# Binding the exposed strand and N-terminal segment of ribonuclease UK114

The target was ribonuclease UK114 from Neoptera, a member of the widespread RidA protein family. The binding site comprised an exposed β-strand, the N-terminal segment leading into it, and neighbouring loop and helix surfaces.

Target sequence: MLFTKYTNIYQAVLVNHTLYLSGILGVDVKTEKLAIGGAVAEARQALINMGHILKEAGSDYDKVIKTTIFLQDINNFTGVNEVYKEFFKENYPARSTFQVGKLPMGAQFEIEAIAVAGELETI

Starting minibinder, 91 residues: SSFKEVIRMFLAHFLKMARAALELLKHTPVDNVLLLFGGVSIRVKKIVEGGKTRYIVVVKDPKGEVKKELNSPEEFDKYMDEVFEEKFGNQ

Structure prediction before any mutation:
Amino acid sequence: MLFTKYTNIYQAVLVNHTLYLSGILGVDVKTEKLAIGGAVAEARQALINMGHILKEAGSDYDKVIKTTIFLQDINNFTGVNEVYKEFFKENYPARSTFQVGKLPMGAQFEIEAIAVAGELETI
Amino acid sequence: SSFKEVIRMFLAHFLKMARAALELLKHTPVDNVLLLFGGVSIRVKKIVEGGKTRYIVVVKDPKGEVKKELNSPEEFDKYMDEVFEEKFGNQ
């Protein structure tokens, strides 16, 4: 199988200097399962997974300019937000948060993002 | 849904998105695209000099990296079809 490593199941496309990260779940690639502990644990794992994509594309958390968070249950927002703040500390991206009906694998959390990759020239 | 079923669904969507991104190189001023999925990295840089277009493609996975230069949109399309079949054709 070409993908014998499920080290990243996330999708990303960079167009010029803009990186588009598609939905990222809190899957622990070693177990191939969602992180145990509900939305908060899943959010932490998903943001760790995002960091790997960002690094591969020549970006970082502080170059993320937009996030969209999908929650199976909006009542998890406060706990998820505490985890989110651990990763996005200073240059806060624009953010939307939505409750949705179902997520893949029965997940409670999914995040997508737009980031800048590489060094931008300032005029 | 099983982990493998989710990966197949994500891959199917990725391939549509990836092909759309590659079309930008042919029809717009976009000149740099990176496609990431499943430990595979495909970077494409378009270079236009003196009215001539060439493409530099770097395909990377855990086993290694291949760099190829293509001197026309037709050569580029053909090579990208080969890359997608090789890297994702058994998914």
């Amino acid at each position: 199988m070409l993908f014998t490593k499920y080290t990243n199941i996330y999708q990303a496309v960079l167009v010029n200097h803009t990186l588009y990260l598609s939905g990222i779940l809190g899957v622990d690639v070693k177990t191939e399962k969602l992180a145990i502990g509900g939305a908060v644990a899943e959010a932490r794992q998903a943001l760790i997974n995002m960091g790997h994509i960002l690094k591969e594309a020549g970006s970082d958390y502080d170059k993320v300019i937009k996030t969209t968070i999908f929650l199976q249950d909006i009542n998890n927002f406060t706990g998820v937000n505490e985890v989110y703040k651990e990763f996005f500390k200073e240059n806060y991206p624009a953010r939307s948060t939505f409750q949705v009906g179902k997520l893949p694998m029965g997940a409670q959390f999914e995040i997508e993002a737009i980031a800048v990759a590489g060094e931008l020239e300032t005029i | 849904s099983s982990f493998k079923e989710v990966i197949r669904m994500f891959l199917a969507h990725f391939l549509k998105m990836a092909r759309a991104a590659l079309e930008l190189l042919k029809h717009t001023p976009v000149d740099n695209v990176l496609l990431l999925f499943g430990g595979v990295s495909i970077r494409v840089k378009k270079i236009v000099e003196g009215g001539k277009t060439r493409y530099i493609v770097v395909v990377k996975d855990p086993k290694g990296e291949v760099k190829k230069e293509l001197n026309s949109p037709e050569e580029f399309d053909k090579y990208m079809d080969e890359v997608f079949e090789e890297k994702f054709g058994n998914q």

All structures and binding effects described here were predicted by a model, and none was measured at the bench.

In the starting complex, binder strand 1 paired with the target strand through backbone hydrogen bonds from Asn32, Leu34 and Leu36 to target Asn16, Leu14 and Ala12, respectively. Binder helix 1 ran alongside, reaching from target Ile9, Pro104 and Met105 to Val13 and Val15. Each mutant carried script-chosen edits to the binder and was compared with the working design, meaning the best design up to that point.

## Strand 1 and the start of helix 1

The first mutant, p.Leu36Asp, was far less likely to bind, by the model. Binder Leu36 had paired its backbone with target Ala12 while resting against Ala12 and Glu56. With aspartate there, the model could not place the binder reliably. A plausible reason was that a short, charged side chain had replaced a hydrophobic one beside a target glutamate, bringing both repulsion and the cost of shedding water. Leu36 stayed.

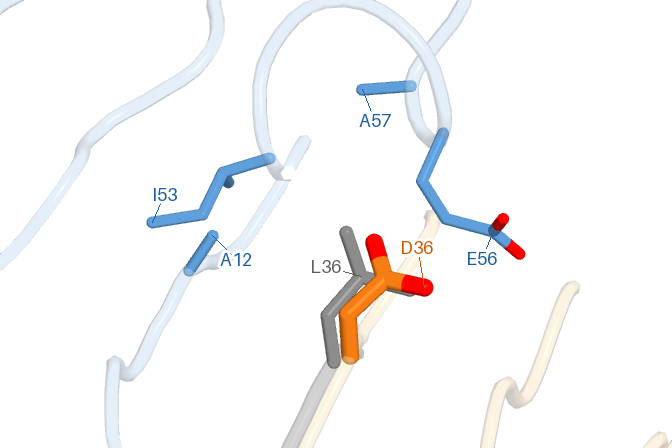
The p.Leu36Asp mutant laid onto the earlier pose, with the old side chain gray, the new one orange, and target Ala12, Ile53, Glu56 and Ala57 blue. Each close-up shows one of several predicted models, with close polar atoms joined by dashes; the text counts only contacts that most of the models share.

Combining p.Phe3Leu with p.Val66Glu left predicted affinity about the same. In helix 1, binder Phe3 had touched target Ile9, Val27, Glu32 and Met105, whereas the smaller leucine reached only Glu32 and Met105. Binder Gly38 gained a backbone hydrogen bond with target Thr7, perhaps offsetting that loss. Position 66, in binder strand 4, made no lasting target contact in either form. The working design was unchanged.

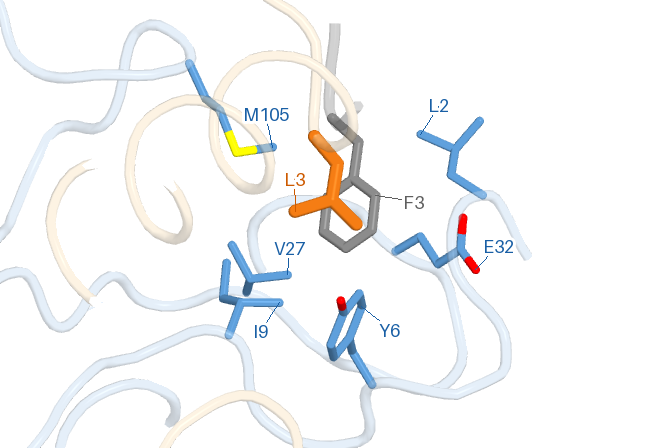
The p.Phe3Leu edit among target Ile9, Val27, Glu32 and Met105.

With p.Phe10Leu and p.Asn32Phe, the mutant ranked far lower. Binder Phe10, in helix 1, had lain against target Ile9 and made a backbone hydrogen bond to Gln11. Binder Asn32 had tied strand 1 to target Asn16 through both backbone and side chain. No dependable complex emerged for the mutant, which was dropped. A phenyl ring cannot reproduce an amide's hydrogen bonding, and leucine offers less surface than phenylalanine, so either edit could have been responsible.

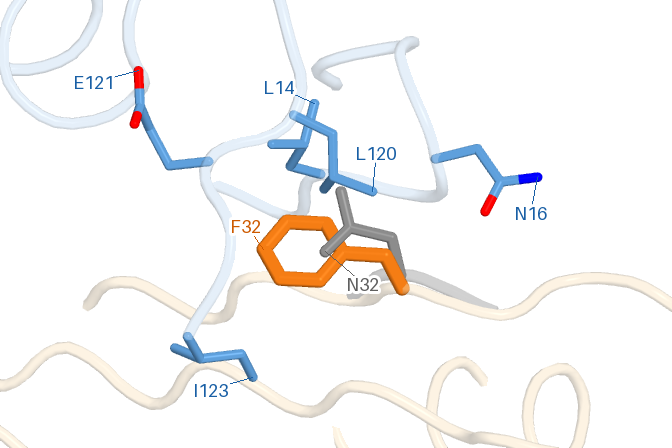
The p.Asn32Phe edit near target Leu14, Asn16 and Leu120.

Predicted affinity decreased with p.Leu36Phe and p.Phe37Met, neighbours in strand 1. Phe36 kept the leucine's contacts and also reached target Ile53, while Met37 kept target Gln11 and added target Phe3. Elsewhere, binder Phe3 lost target Ile9. Reshaping the strand may have unsettled the helix, a reminder that additional local contacts need not improve a whole interface. Neither edit was kept.

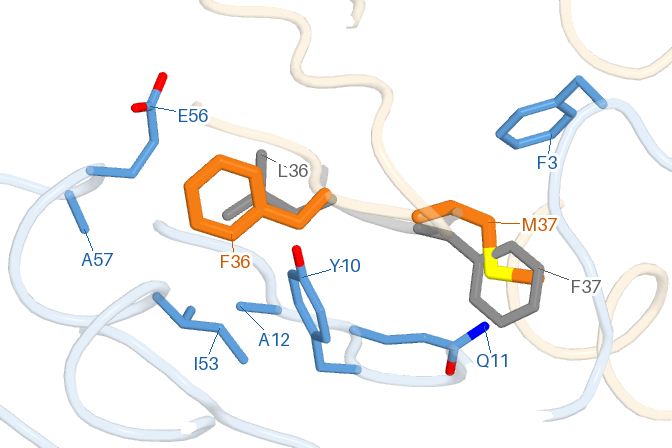
The p.Leu36Phe and p.Phe37Met edits with target Phe3, Gln11, Ala12, Ile53 and Glu56.

The pair p.Phe3Ser and p.Lys87Tyr was expected to hurt binding. Serine gave up the ring's contacts with target Ile9, Val27, Glu32 and Met105. In binder helix 2, position 87 only grazed target Leu2 and Phe3, whether lysine or tyrosine. Lost hydrophobic coverage at binder position 3 seemed the likelier cause, although the edits were not separated. Both were discarded.

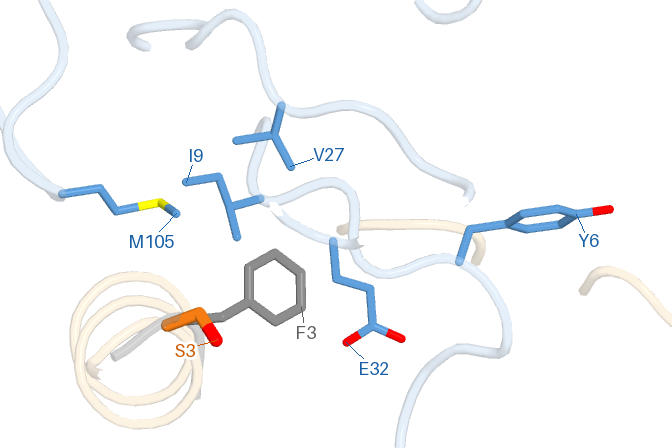
The p.Phe3Ser edit facing target Ile9, Val27, Glu32 and Met105.

At the binder's C-terminus, p.Gln91Arg ranked about level with the working design. Glutamine had leaned on target Phe3, but arginine found no regular partner, and binder Phe3 lost target Met105. The terminal contact apparently contributed little, as is common at flexible chain ends. The edit was not adopted.

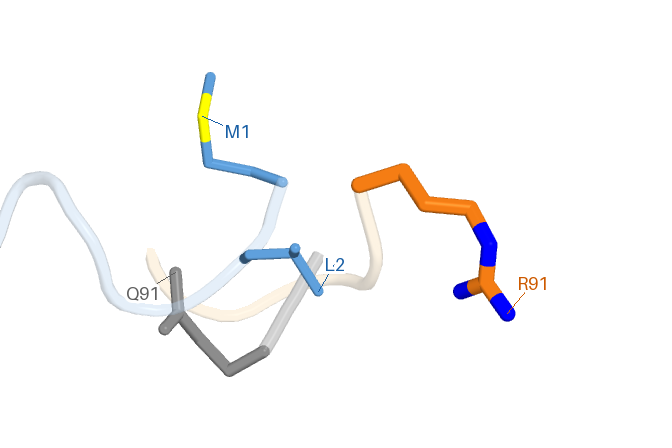
The p.Gln91Arg edit near target Met1 and Leu2, with the old binder laid onto the new pose.

Predicted affinity increased with p.Phe3Leu and p.Phe76Leu. Here binder Leu3 kept target Ile9, Glu32 and Met105 and exchanged Val27 for target Leu2 and Phe3. Binder Lys4 and Ile7 also met target Leu2, and binder Gly38 gained a backbone bond with target Thr7, although binder Leu24 lost target Val15. Position 76, in binder helix 2, had no persistent target contact before or after.

The target's N-terminus appeared to settle more closely against helix 1. Since p.Phe3Leu had made no difference alongside p.Val66Glu, an indirect contribution from Leu76 was plausible, but neither edit was tested alone. Both entered the working design.

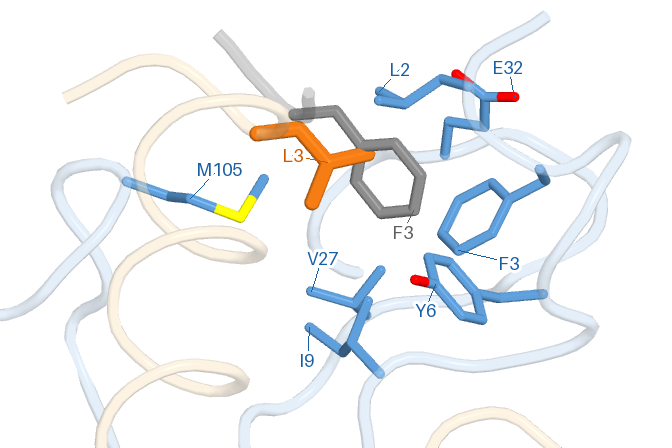
The p.Phe3Leu edit with target Leu2, Phe3, Ile9, Glu32 and Met105.

## The turn after strand 1 and the surrounding surfaces

The mutant carrying p.Val33Leu and p.Gly38Asn ranked far lower. In strand 1, Val33 had only brushed target Leu14, and Leu33 now lay against target Val15. In the following turn, Gly38 had formed backbone hydrogen bonds with target Thr7 and Tyr10, but Asn38 merely skimmed that loop. The binder shifted, and helix 1 lost contacts with target Leu2 and Phe3. Glycine permits backbone angles and close approaches that are harder for other residues, which this turn may have required. Both edits were rejected.

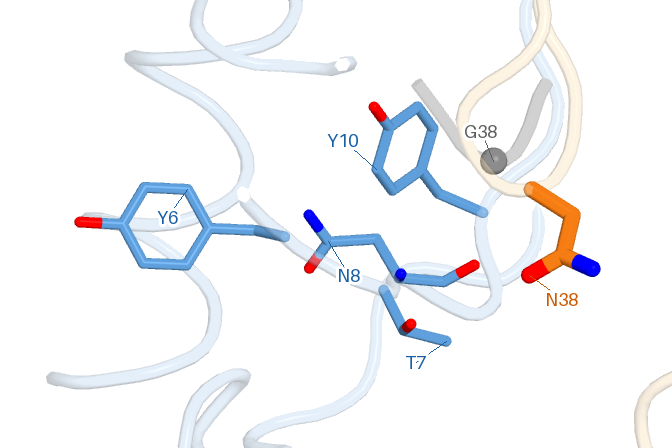
The p.Gly38Asn edit beside target Tyr6, Thr7, Asn8 and Tyr10.

On its own, p.Arg8Glu made the design more likely to bind, by the model. Neither residue at this helix 1 position held a contact with the target, but neighbouring binder Met9 now reached target Pro104. Reversing the charge may have adjusted the helix or its electrostatic surroundings, so the benefit was probably indirect. Glu8 was carried forward.

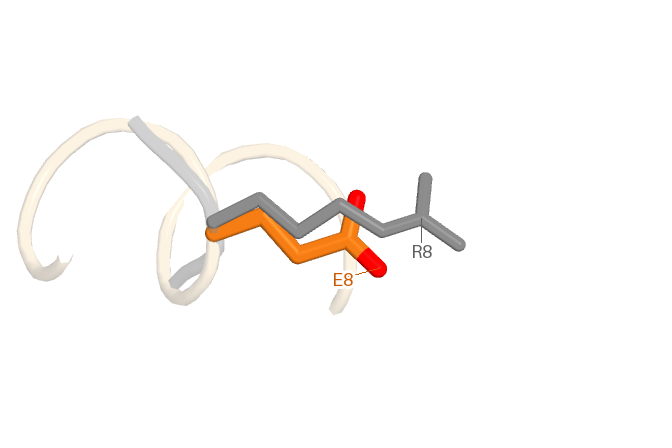
The p.Arg8Glu edit, with no target residue close enough to draw.

Predicted affinity was much lower with p.Asp31Thr and p.Gly38Asn. In the loop before strand 1, Thr31 preserved aspartate's backbone hydrogen bond to target Asn16. Asn38 again lost the backbone bonds to the target loop around Thr7 and Tyr10. Despite some new contacts elsewhere, binder Leu3, Ile7 and Met9 let go of target Leu2, Tyr6 and Pro104, respectively. The same damage with a different companion edit strengthened the suspicion against Asn38, and the mutant was set aside.

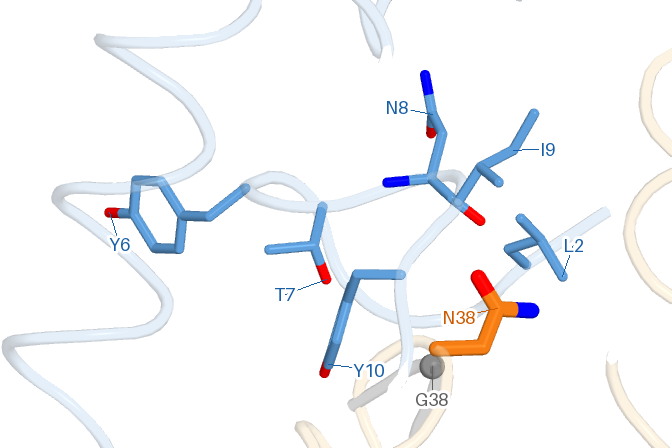
The p.Gly38Asn edit alongside target Thr7, Asn8, Ile9 and Tyr10.

The single edit p.Phe88Ile sharply decreased predicted affinity. Binder Phe88, in helix 2, had rested against target Tyr6, whereas isoleucine made only glancing contact with target Leu2. Binder Ser1 lost its hydrogen bond to the backbone of target Met105, and binder Leu3 lost target Leu2 and Ile9. New contacts from binder Phe10 and Gly38 did not compensate. The aromatic ring probably helped position the target's N-terminal segment in a way that a shorter, branched side chain could not. Phe88 was retained.

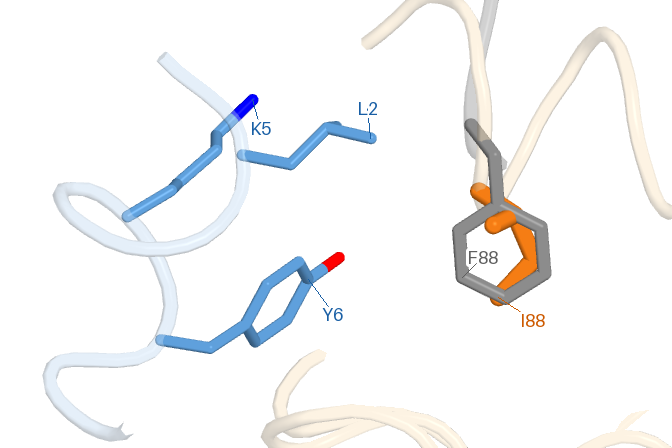
The p.Phe88Ile edit near target Leu2, Lys5 and Tyr6.

In strand 2, p.Arg43Glu made no appreciable difference to predicted affinity. Arginine had scarcely reached target Leu14, and glutamate had no consistent partner. Binder Phe10 gained target Gly23, while binder Asn32 lost a hydrogen bond to the backbone of target Asn16. This peripheral position seemed to tolerate either charge, and the working design kept arginine.

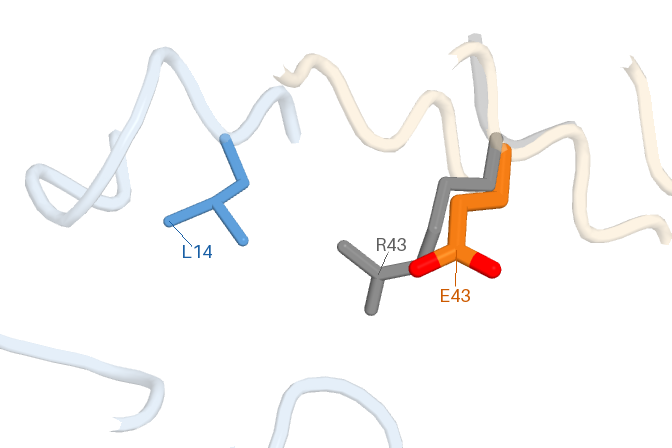
The p.Arg43Glu edit beside target Leu14.

Together, p.Glu23Trp and p.Val66Glu ranked higher. Neither position 23 in helix 1 nor position 66 in strand 4 engaged the target steadily, before or after, so the contacts did not explain the gain. Glu66 had appeared earlier in a mutant with no net effect, but that did not isolate the tryptophan's contribution. Both edits joined the working design.

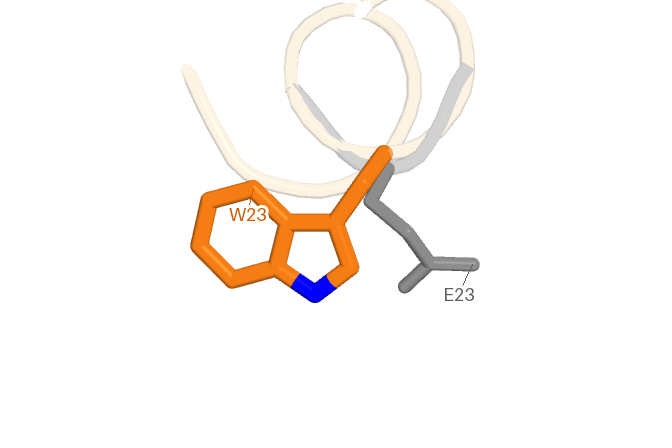
The p.Glu23Trp edit, with no target residue near enough to show.

## The flanking loops and the helix–strand face

The edits p.Val30Ala and p.Gly89Glu, both in loops, were expected to hurt binding badly. Binder Val30 had covered target Val15, which the smaller alanine hardly reached. Binder Gly89 had made a backbone hydrogen bond to target Lys5, and glutamate lost it without forming a lasting salt bridge. Helix 1 gained contacts, but binder Gly38 lost its bond with target Thr7. Reduced hydrophobic contact, reduced backbone freedom or both could have been at fault. Neither edit survived.

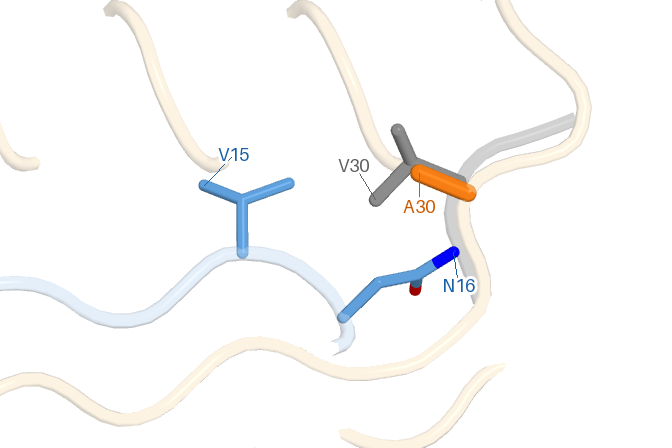
The p.Val30Ala edit next to target Val15 and Asn16.

With p.Ser1Met and p.Phe37Ile, the design was much less likely to bind, by the model. Methionine, which lacks serine's hydroxyl, lost the hydrogen bond to the backbone of target Met105. In strand 1, Phe37 had spanned target Tyr6 and Gln11, while isoleucine reached only Gln11. Helix 1 gained a backbone bond but lost some packing. As at position 88, removing a ring near target Tyr6 accompanied a large drop, though Met1 may have shared the blame. The working design stood.

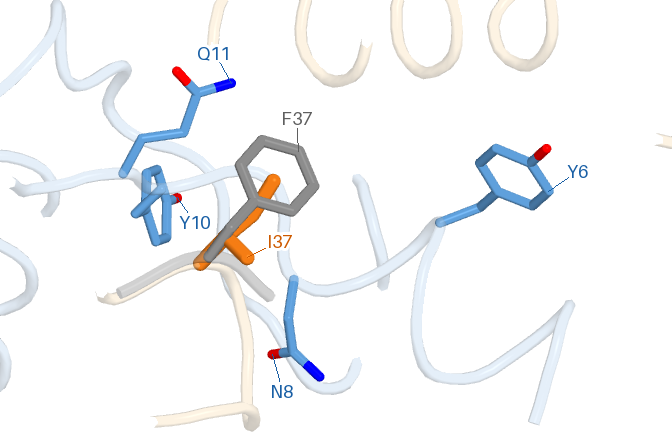
The p.Phe37Ile edit with target Tyr6, Asn8, Tyr10 and Gln11.

Predicted affinity decreased greatly with p.Lys4Glu and p.Leu34Ile. In helix 1, Glu4 kept only a trace of lysine's contact with target Leu2. In strand 1, Ile34 still paired with and touched target Leu14 but no longer reached target Ala57, perhaps because isoleucine branches closer to the backbone. Binder Arg43 gained a hydrogen bond to the backbone of target Glu56, while binder Ser1 lost its bond to target Met105. The effects could not be separated, and both edits were dropped.

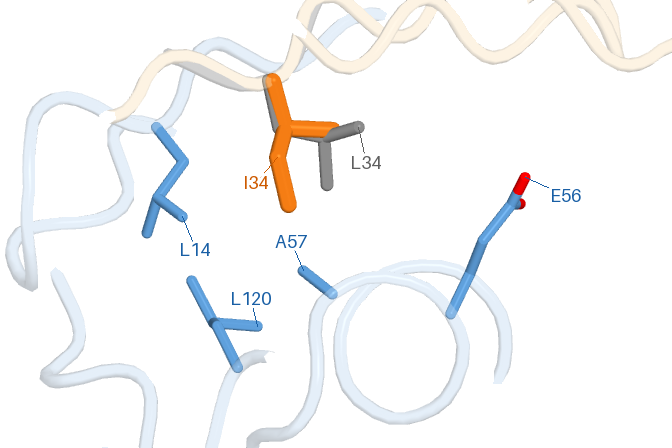
The p.Leu34Ile edit among target Leu14, Glu56, Ala57 and Leu120.

The combination of p.Leu3Ser and p.Asp31Ser ranked far lower. Ser31 preserved the loop's backbone bond to target Asn16. Ser3, however, abandoned target Leu2, Phe3, Ile9, Glu32 and Met105, and the binder moved, shedding further contacts from Ser1, Ile7 and Phe10. Together with the earlier serine mutant, this suggested that binder position 3 needed hydrophobic bulk. Neither edit was carried forward.

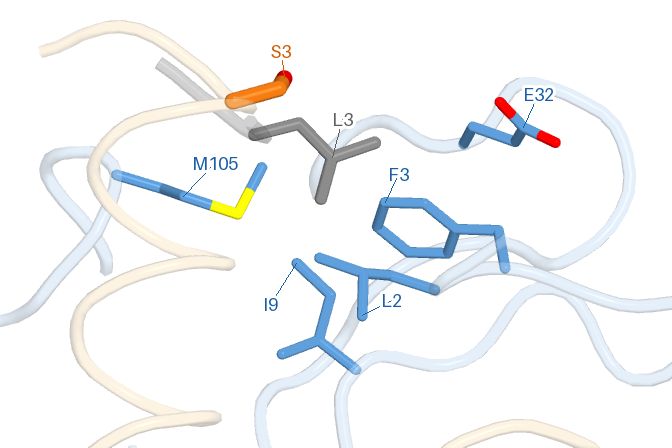
The p.Leu3Ser edit facing target Leu2, Phe3, Ile9, Glu32 and Met105.

For p.Ala18Tyr, predicted affinity was lower. Neither side chain at this helix 1 position made sustained target contact, yet binder Phe10 lost target Gln11 and binder Phe14 lost target Val13. The much larger tyrosine may have crowded the binder's own fold and nudged the helix. Ala18 remained.

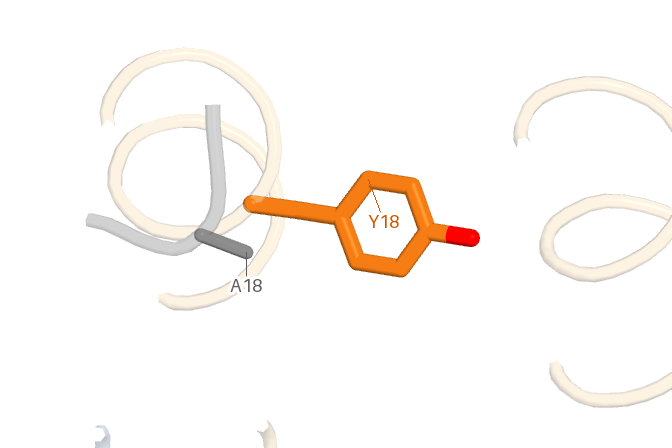
The p.Ala18Tyr edit, with no target residue within drawing distance.

Pairing p.Gly38Leu with p.Phe88Ile made binding far less likely, by the model. Leu38 traded the turn's backbone bonds with target Thr7 and Tyr10 for hydrophobic contact with target Phe3 and Ile9. Ile88 lost target Tyr6, as did binder Phe37, while binder Ile7 and Gly89 lost target Leu2 and Lys5, respectively. Because p.Phe88Ile alone had caused a large drop, leucine's own effect was uncertain, but it offered no rescue. The mutant was discarded.

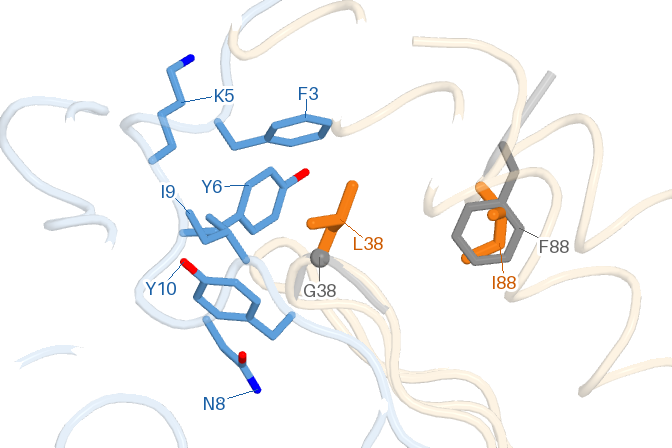
The p.Gly38Leu and p.Phe88Ile edits with target Phe3, Lys5, Tyr6, Ile9 and Tyr10.

## The whole interface

The best design overall carried p.Phe3Leu, p.Arg8Glu, p.Glu23Trp, p.Val66Glu and p.Phe76Leu. It ranked far higher than the starting design, and its interface was predicted with confidence.

Final sequence: SSLKEVIEMFLAHFLKMARAALWLLKHTPVDNVLLLFGGVSIRVKKIVEGGKTRYIVVVKDPKGEEKKELNSPEELDKYMDEVFEEKFGNQ

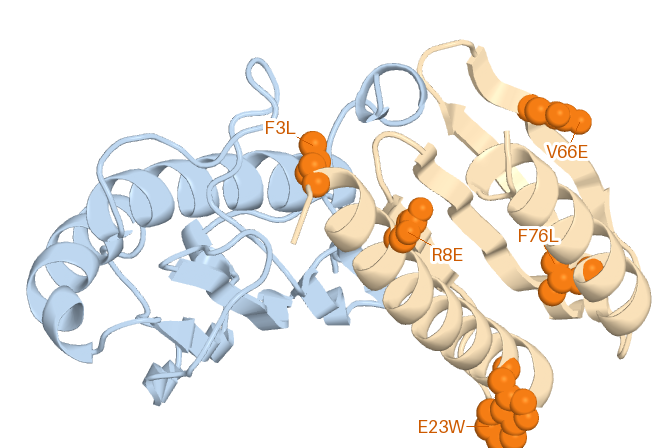
The final complex, with the target pale blue, the binder pale orange and the side chains that differ from the start as orange spheres.

The predictions favored a binder that paired with the target's exposed strand and covered the hydrophobic surface beside it. Binder Asn32 supplied hydrogen bonds to target Asn16, Leu34 and Leu36 reached target Ala57 and Glu56, and Val30 covered target Val15. Along helix 1, the favored pattern was a sizeable hydrophobic residue at position 3, finally leucine, followed by the nonpolar Val6, Ile7, Phe10 and Phe14. For the target's N-terminal segment, it was aromatic rings at binder positions 37 and 88 against target Tyr6, with glycines at 38 and 89 making backbone hydrogen bonds. Single edits supported Leu36 and Phe88 directly, while the other preferences rested on paired edits or contacts alone.

The predictions argued against aspartate at binder position 36, isoleucine at 88 and tyrosine at 18 and, less directly, against serine at 3, isoleucine at 34 or 37, and replacement of the interface glycines. Most retained edits lay outside the contact surface, so the favored approach was to preserve the strand pairing, glycine turn and hydrophobic anchors while varying the positions around them.